The target is mitochondrial glutaredoxin-2 from Pteriomorphia.

Target sequence: MGLSSSRVPATLNHPQAKFVQQAVAQNCVVIFSKTTCPFCVQTKEIFRNLGIPYAAVELNNHPQGPEIQNYLADVTQARTVPRVFINGNCIGGASDTKTLHKSGQLLDLVGKCHNPQVEQVRS

Starting minibinder: PLNYLEKLAVYEEIMKRLDRAAMRGASEREVRRLFREVRRILRENGISDREAIRFLRVQMPNWAEIVSALEEFLRSN

Modelled complex:
Amino acid sequence: MGLSSSRVPATLNHPQAKFVQQAVAQNCVVIFSKTTCPFCVQTKEIFRNLGIPYAAVELNNHPQGPEIQNYLADVTQARTVPRVFINGNCIGGASDTKTLHKSGQLLDLVGKCHNPQVEQVRS
Amino acid sequence: PLNYLEKLAVYEEIMKRLDRAAMRGASEREVRRLFREVRRILRENGISDREAIRFLRVQMPNWAEIVSALEEFLRSN
């Protein structure tokens, strides 16, 4: 869907932008992942062990995976997986998640989530 | 010898550095310095060039060019 000229940056109406924006708006924690990536497994285990629900987008199984990865590289300045979003903000990858976990900050970040699912959790 | 988790941590650091260099279009000089550092890390941790390149090709398919350049560097140095 890169309809721009030969040196094309991501655009505001880029189809992958909308997909990513919707995913991070609908879920407090989103992990853009590949099922074959051990760093992604490590990251998922951190959230699972803390009891924090997350959505995973498996780029290697997604029909638009390469295009989503390209968009994520543009907006996060890294192409590696995992790409981890909490409350719509990229916190980085596996090492960044581990750092926040060790300092006890992951629960604080999750507690600030504004997505619609927070109201359902209370009921 | 490194266990699996220790080896993954080494690879994660190497991958982050390679990714950053490729993303910002690092100069030839910066890339050669990075490759010397990667070689040092591999030697210090007892990871063979072949093992490292195999892992990096699987985990960094979008950066095949910089991985191939690293392979050539390791082969010639």
């Amino acid at each position: 869907m890169g309809l721009s000229s030969s040196r094309v940056p991501a655009t505001l109406n880029h189809p992958q932008a909308k997909f990513v924006q919707q995913a991070v708006a609908q879920n407090c924690v989103v992990i853009f992942s590949k099922t074959t990536c051990p760093f992604c497994v490590q990251t998922k285990e951190i959230f699972r062990n803390l009891g924090i629900p997350y959505a995973a987008v498996e780029l290697n199984n997604h029909p638009q995976g390469p295009e989503i990865q390209n968009y994520l590289a543009d907006v996060t300045q890294a192409r590696t997986v995992p790409r981890v979003f909490i409350n719509g903000n990229c916190i980085g990858g596996a090492s960044d998640t581990k750092t926040l976990h060790k300092s006890g900050q992951l629960l604080d970040l999750v507690g600030k989530c504004h997505n619609p699912q927070v109201e359902q959790v209370r009921s | 010898p490194l266990n699996y988790l220790e080896k993954l941590a080494v690879y994660e650091e190497i991958m982050k550095r390679l990714d950053r260099a490729a993303m910002r279009g690092a100069s030839e000089r910066e890339v050669r310095r990075l490759f010397r550092e990667v070689r040092r890390i591999l030697r210090e941790n007892g990871i063979s060039d072949r093992e490292a390149i195999r892992f990096l090709r699987v985990q960094m398919p979008n950066w095949a060019e910089i991985v191939s350049a690293l392979e050539e560097f390791l082969r010639s140095n």

Every structure and outcome below was computed, and none was confirmed by experiment.

## Design 1: M23L

The first swap, M23L, changed a methionine in the binder's first helix that rested against target A73 and Q77. With M23L in place, the target was predicted to be engaged far worse than by the parent sequence, which at this point was the starting binder.

No reliable bound arrangement emerged, and the swap was dropped. Leucine is also hydrophobic, but it is shorter and branched, so this spot may need methionine's reach and flexibility.

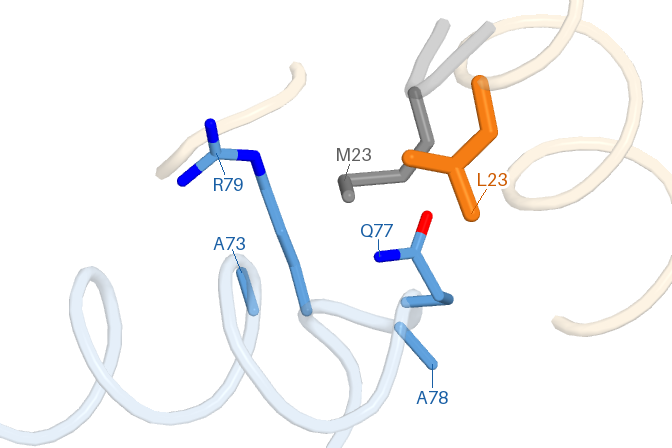
M23L near target A73, Q77, A78 and R79, with the old side chain in gray, the new one in orange and target residues in blue. The close-ups each come from a single predicted structure, whose polar contacts are dashed; a bond that most other predictions lack is treated as absent in the text.

## Design 2: N62G

Binder N62, in a loop, hydrogen-bonded to target Q69 and lay against R79. Provided N62G was present, the binder's hold on the target was expected to tighten.

Glycine gave up the hydrogen bond and only grazed R79, so the contacts did not explain the gain. Its backbone freedom may have let the loop settle more comfortably. N62G joined the parent sequence.

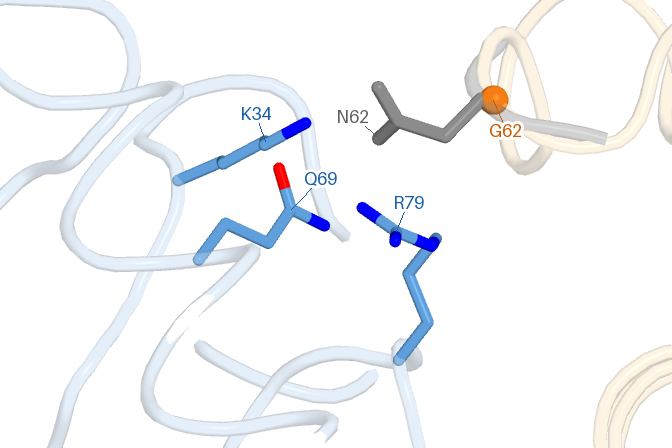
N62G near target K34, Q69 and R79.

## Design 3: R39Q

R39Q replaced an arginine in the binder's second helix that had no lasting contact with the target. The predicted call on binding was worse than the parent sequence.

Glutamine made no regular contact either. Losing a positive charge might have affected the binder's own fold, but the interface offered no explanation. R39 stayed.

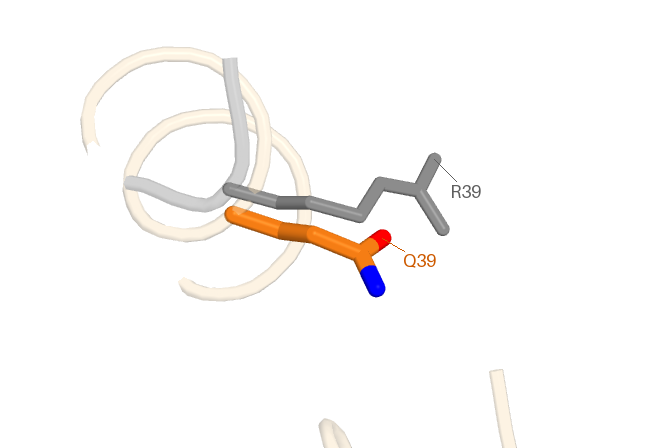
R39Q, with no target residue near enough to be drawn.

## Design 4: L5Y/A22G/I66L

Binder L5, in the first helix, brushed target Q42, while A22 in the same helix and I66 in the fourth had no persistent target contacts. The predicted affinity conferred by L5Y/A22G/I66L exceeded that of the parent sequence.

Y5 still only brushed Q42, and G22 and L66 gained no regular partners. The contacts left the improvement unexplained, and no single swap could take the credit. All three were carried forward.

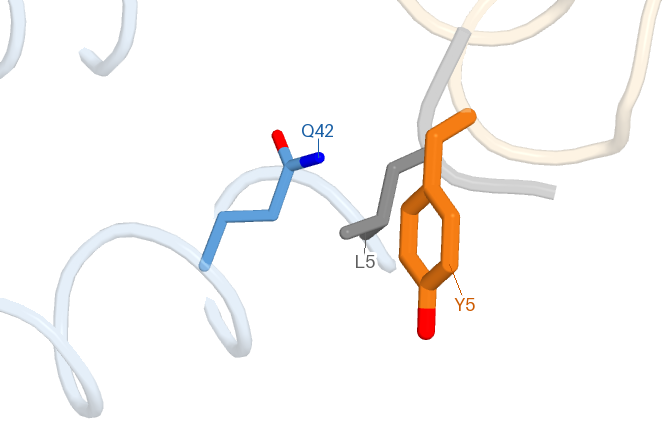
L5Y beside target Q42.

## Design 5: F55Y

F55, in the binder's third helix, sat against target P38 and F39. The F55Y variant was thought to leave the binder far less able to bind than the parent sequence.

The complex could not be modelled with confidence, and F55 was retained. Tyrosine adds only a hydroxyl, but a snug nonpolar patch may offer that group neither room nor a hydrogen-bonding partner.

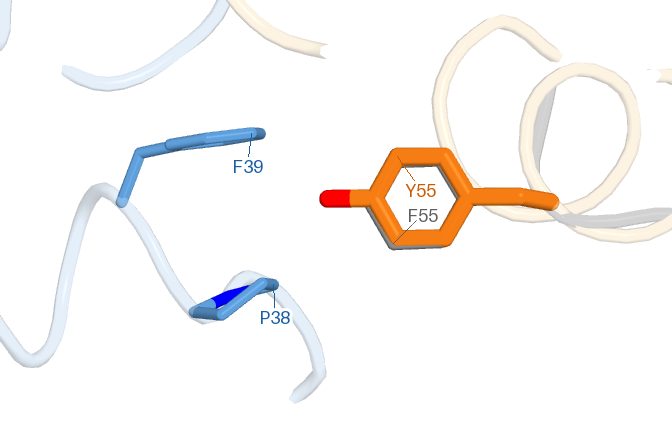
F55Y overlaid on the parent's pose, with target P38 and F39.

## Design 6: E12V/M15L/M23A

These swaps all fell in the binder's first helix. E12 lay against target F39 and S95, hydrogen-bonded to the S95 backbone and formed a salt bridge with K98. M15 touched F39, and M23 touched A73 and Q77. Together, E12V/M15L/M23A sharply reduced predicted affinity relative to the parent sequence.

No dependable docking was found, and the set was discarded. Valine cannot make glutamate's polar bonds, and alanine lacks methionine's reach, but the blame could not be apportioned.

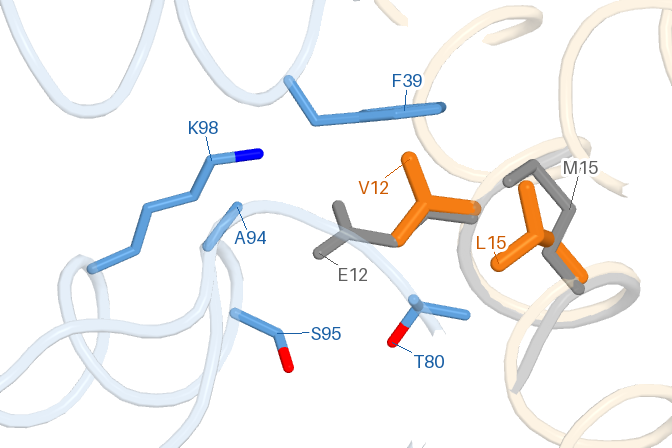
E12V/M15L overlaid on the parent's pose, with target F39, T80, A94, S95 and K98.

## Design 7: E12S

E12S changed only the binder glutamate that linked target F39, S95 and K98. With serine there, the target was predicted to be engaged far worse than by the parent sequence.

The binder's placement became uncertain, so E12 was kept. Serine is polar but short and uncharged. It cannot form the salt bridge to K98 and probably falls short of the S95 backbone.

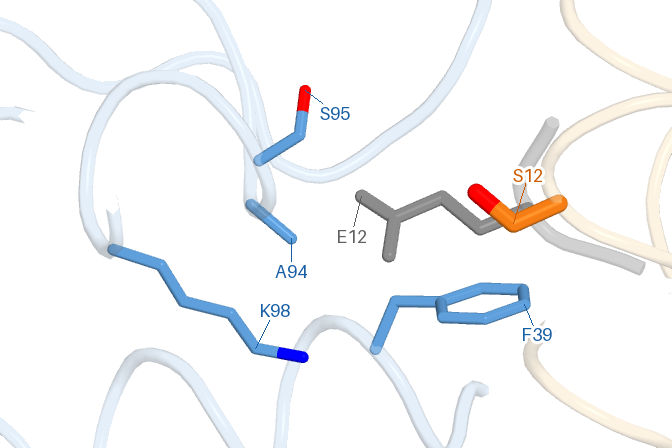
E12S near target F39, A94, S95 and K98.

## Design 8: D19E/W63S/A69M

Binder D19, in the first helix, hydrogen-bonded to the backbone of target R79 and nestled against R79 and T80. Loop residue W63 now only skimmed R79, and A69 in the fourth helix had no regular target contact. With D19E/W63S/A69M, the binder's hold was expected to be much looser than that of the parent sequence.

There was no trustworthy bound structure, and the swaps were set aside. A longer acid at 19 might overshoot its backbone partner, though the other two changes could equally have disturbed the binder's fold.

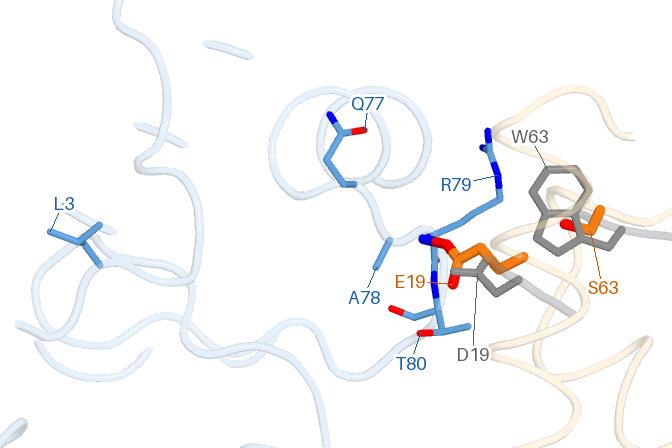
D19E/W63S near target L3, Q77, A78, R79 and T80.

## Design 9: M15I

M15I altered the first-helix methionine that leaned on target F39. Here the predicted call on binding was better than the parent sequence.

I15 kept the contact with F39, and in this design binder E12 also lay against target A94. Isoleucine is hydrophobic like methionine but more compact and less flexible, which may have given the aromatic ring a firmer surface to rest on. M15I entered the parent sequence.

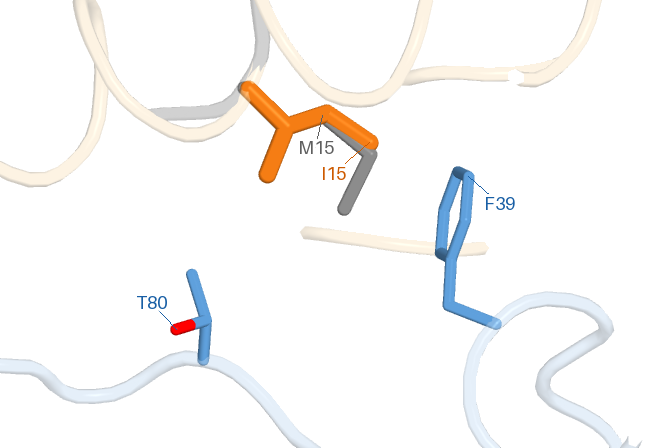
M15I near target F39 and T80.

## Design 10: E12D/D19N/F55V

Binder E12 held target F39, A94, S95 and K98, D19 held R79 and T80, and F55 covered P38 and F39. The predicted affinity conferred by E12D/D19N/F55V trailed far behind that of the parent sequence.

The modelling settled on no convincing complex, and the parent stood. These swaps shortened one acid, neutralized another and removed an aromatic ring, so several parts of the interface may have suffered at once.

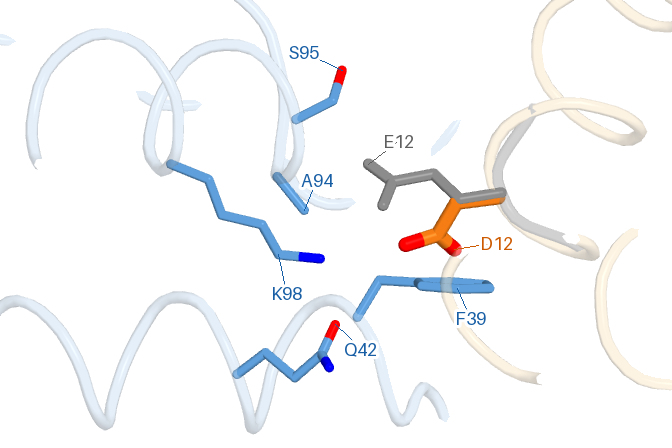
E12D overlaid on the parent's pose, with target F39, Q42, A94, S95 and K98.

## Design 11: E12D/D19E/M23L

This set involved binder E12, bonded to target S95 and K98, D19, bonded to the R79 backbone, and M23, beside A73 and Q77. The E12D/D19E/M23L variant was thought to be far less able to bind than the parent sequence.

It lacked a credible binding mode and was not kept. Both acids retained their charge but changed length, which could have misplaced their bonds. However, M23L alone had been very costly in an earlier parent and might have accounted for the loss.

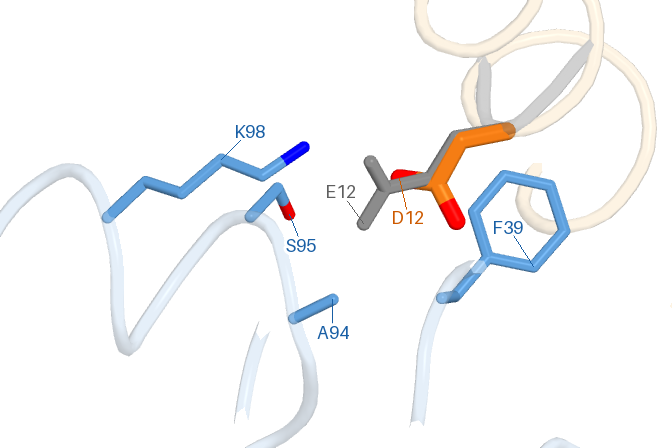
E12D overlaid on the parent's pose, with target F39, A94, S95 and K98.

## Design 12: L8Q

L8, in the binder's first helix, pressed against target P38 and F39. The L8Q substitution greatly reduced predicted affinity compared with the parent sequence.

The binder could no longer be placed reliably, and L8 remained. Glutamine's amide prefers water or hydrogen-bonding partners, and the proline and phenylalanine rings were probably a poor substitute.

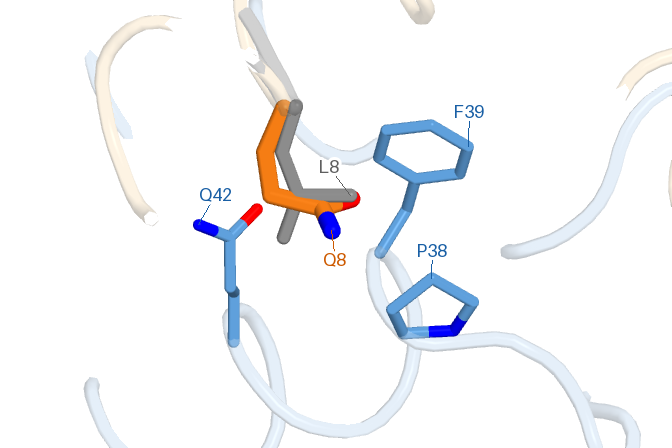
L8Q overlaid on the parent's pose, with target P38, F39 and Q42.

## Design 13: F55R

F55R put arginine in place of the binder ring that met target P38 and F39. With this swap, predicted engagement of the target was far worse than for the parent sequence.

No well-defined complex resulted, and the swap was abandoned. Burying a charge against nonpolar rings is costly, and together with tyrosine, this suggested that the site disfavors polar groups.

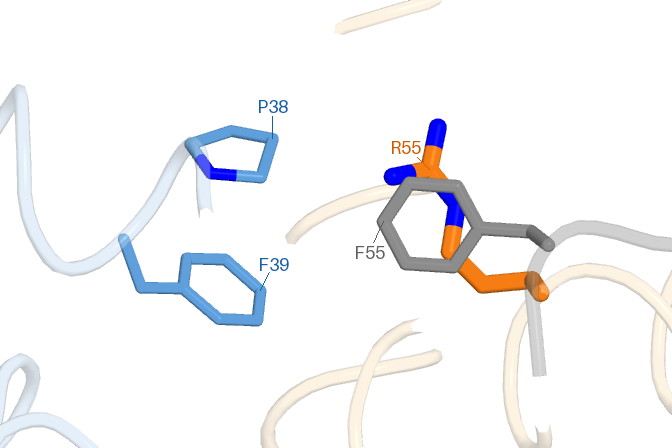
F55R beside target P38 and F39.

## Design 14: F55V

F55V placed a small hydrophobic residue where the binder's phenylalanine had covered target P38 and F39. Provided valine was present, the binder's hold was expected to loosen relative to the parent sequence.

V55 made no sustained target contact. Binder Q59 lost its hydrogen bond to the backbone of target T36 and came to rest on F39, while binder W63 settled against R79. Valine seemed too short to reach the patch, and the shifts nearby did not make up for it. The parent kept F55.

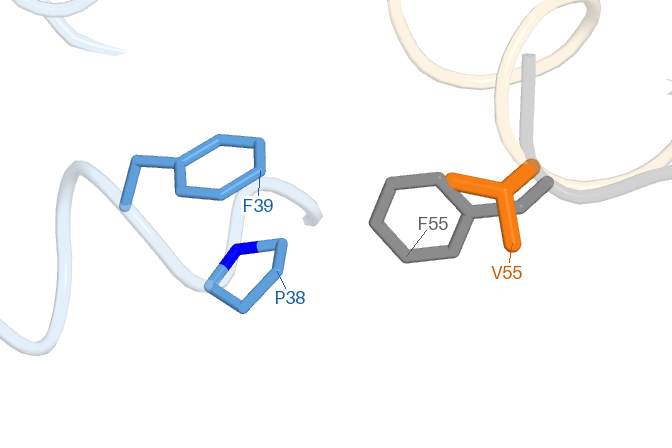
F55V beside target P38 and F39.

## Design 15: D19T

D19T changed only the binder aspartate that bonded to the backbone of target R79 and touched R79 and T80. The predicted call on binding was far worse than the parent sequence.

The bound geometry was left in doubt, and D19 stayed. Threonine can hydrogen-bond, but its shorter, branched side chain probably could not mimic the carboxylate. Losing negative charge near an arginine may also have mattered.

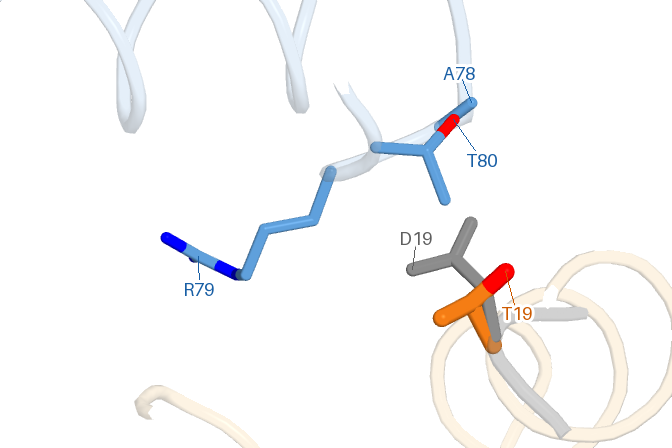
D19T overlaid on the parent's pose, with target A78, R79 and T80.

## Design 16: F55I

F55I brought isoleucine to the binder position facing target P38 and F39. The predicted affinity it conferred trailed that of the parent sequence.

Like valine, I55 failed to stay in touch with the target, and binder Q59 again traded its T36 backbone bond for contact with F39. The swap was not adopted. Smaller nonpolar residues did less harm here than tyrosine or arginine, but apparently lacked the reach of phenylalanine.

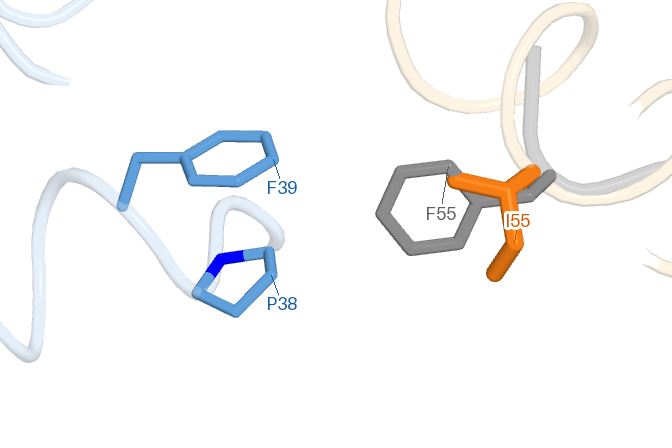
F55I beside target P38 and F39.

## Design 17: E12D/K16V/D19S

Along the binder's first helix, E12 bonded to target S95 and K98, K16 hydrogen-bonded to S95, and D19 bonded to the R79 backbone. The E12D/K16V/D19S variant was thought to be much less able to bind than the parent sequence.

No secure placement emerged, and the parent was unchanged. Each swap shortened a side chain that made polar bonds, plausibly weakening the whole row, though their separate effects were unknown.

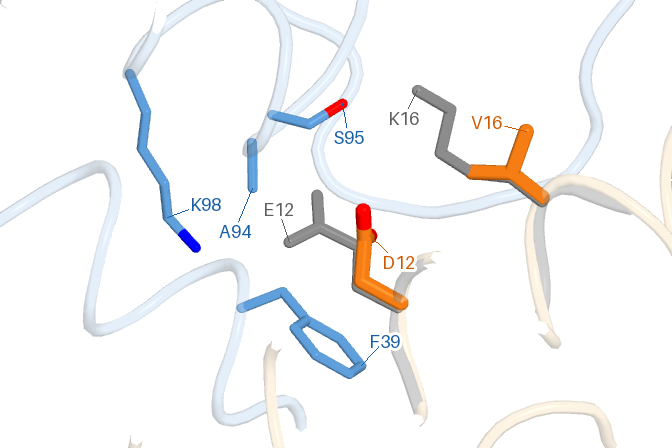
E12D/K16V overlaid on the parent's pose, with target F39, A94, S95 and K98.

## Design 18: Y11E

Y11, in the binder's first helix, made only glancing contact with target F39. The Y11E substitution steeply reduced predicted affinity relative to the parent sequence.

The prediction gave no dependable complex, and Y11 was kept. So light a contact hardly explained the loss. The ring may have supported neighboring binder side chains, or a charge may have been unwelcome beside the hydrophobic patch.

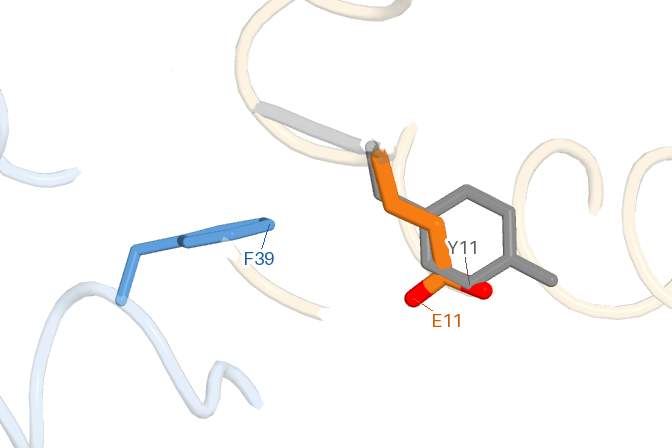
Y11E overlaid on the parent's pose, with target F39.

## What the target wants

The best design was design 9, which carried L5Y/M15I/A22G/N62G/I66L. It had a confidently modelled interface and was predicted to bind far better than the starting binder.

Final sequence: PLNYYEKLAVYEEIIKRLDRAGMRGASEREVRRLFREVRRILRENGISDREAIRFLRVQMPGWAELVSALEEFLRSN

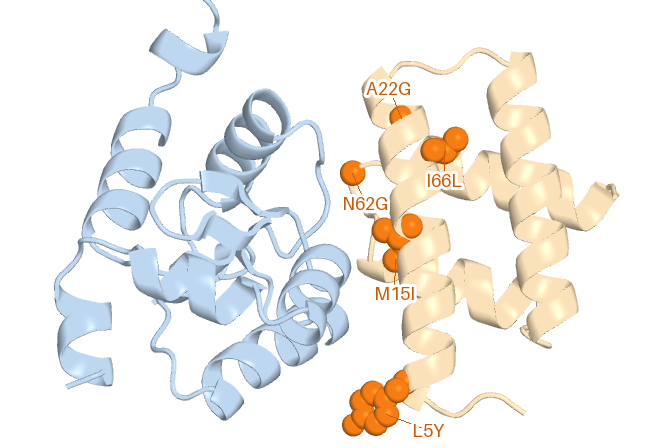
The final complex, with the target in pale blue, the binder in pale orange and side chains that differ from the start as orange spheres.

The predictions favored a nonpolar cluster around target P38 and F39, built from binder L8, I15 and F55. Isoleucine outperformed methionine at 15, and phenylalanine beat every alternative tried at 55. Nearby, tyrosine was preferred to glutamate at 11.

They also favored acids at binder positions 12 and 19, with glutamate reaching target K98 and the S95 backbone, and aspartate meeting the R79 backbone. Methionine suited position 23, against target A73 and Q77, and glycine suited the loop at 62. Binder K16 and Q59 added hydrogen bonds to target S95 and T36, though neither was tested alone.

The changes to avoid, by these predictions, were new polar or charged groups against P38 and F39, smaller residues at 55, short neutral replacements for either acid, and leucine at 23. Even binder R39, away from the interface, was better kept than swapped for glutamine.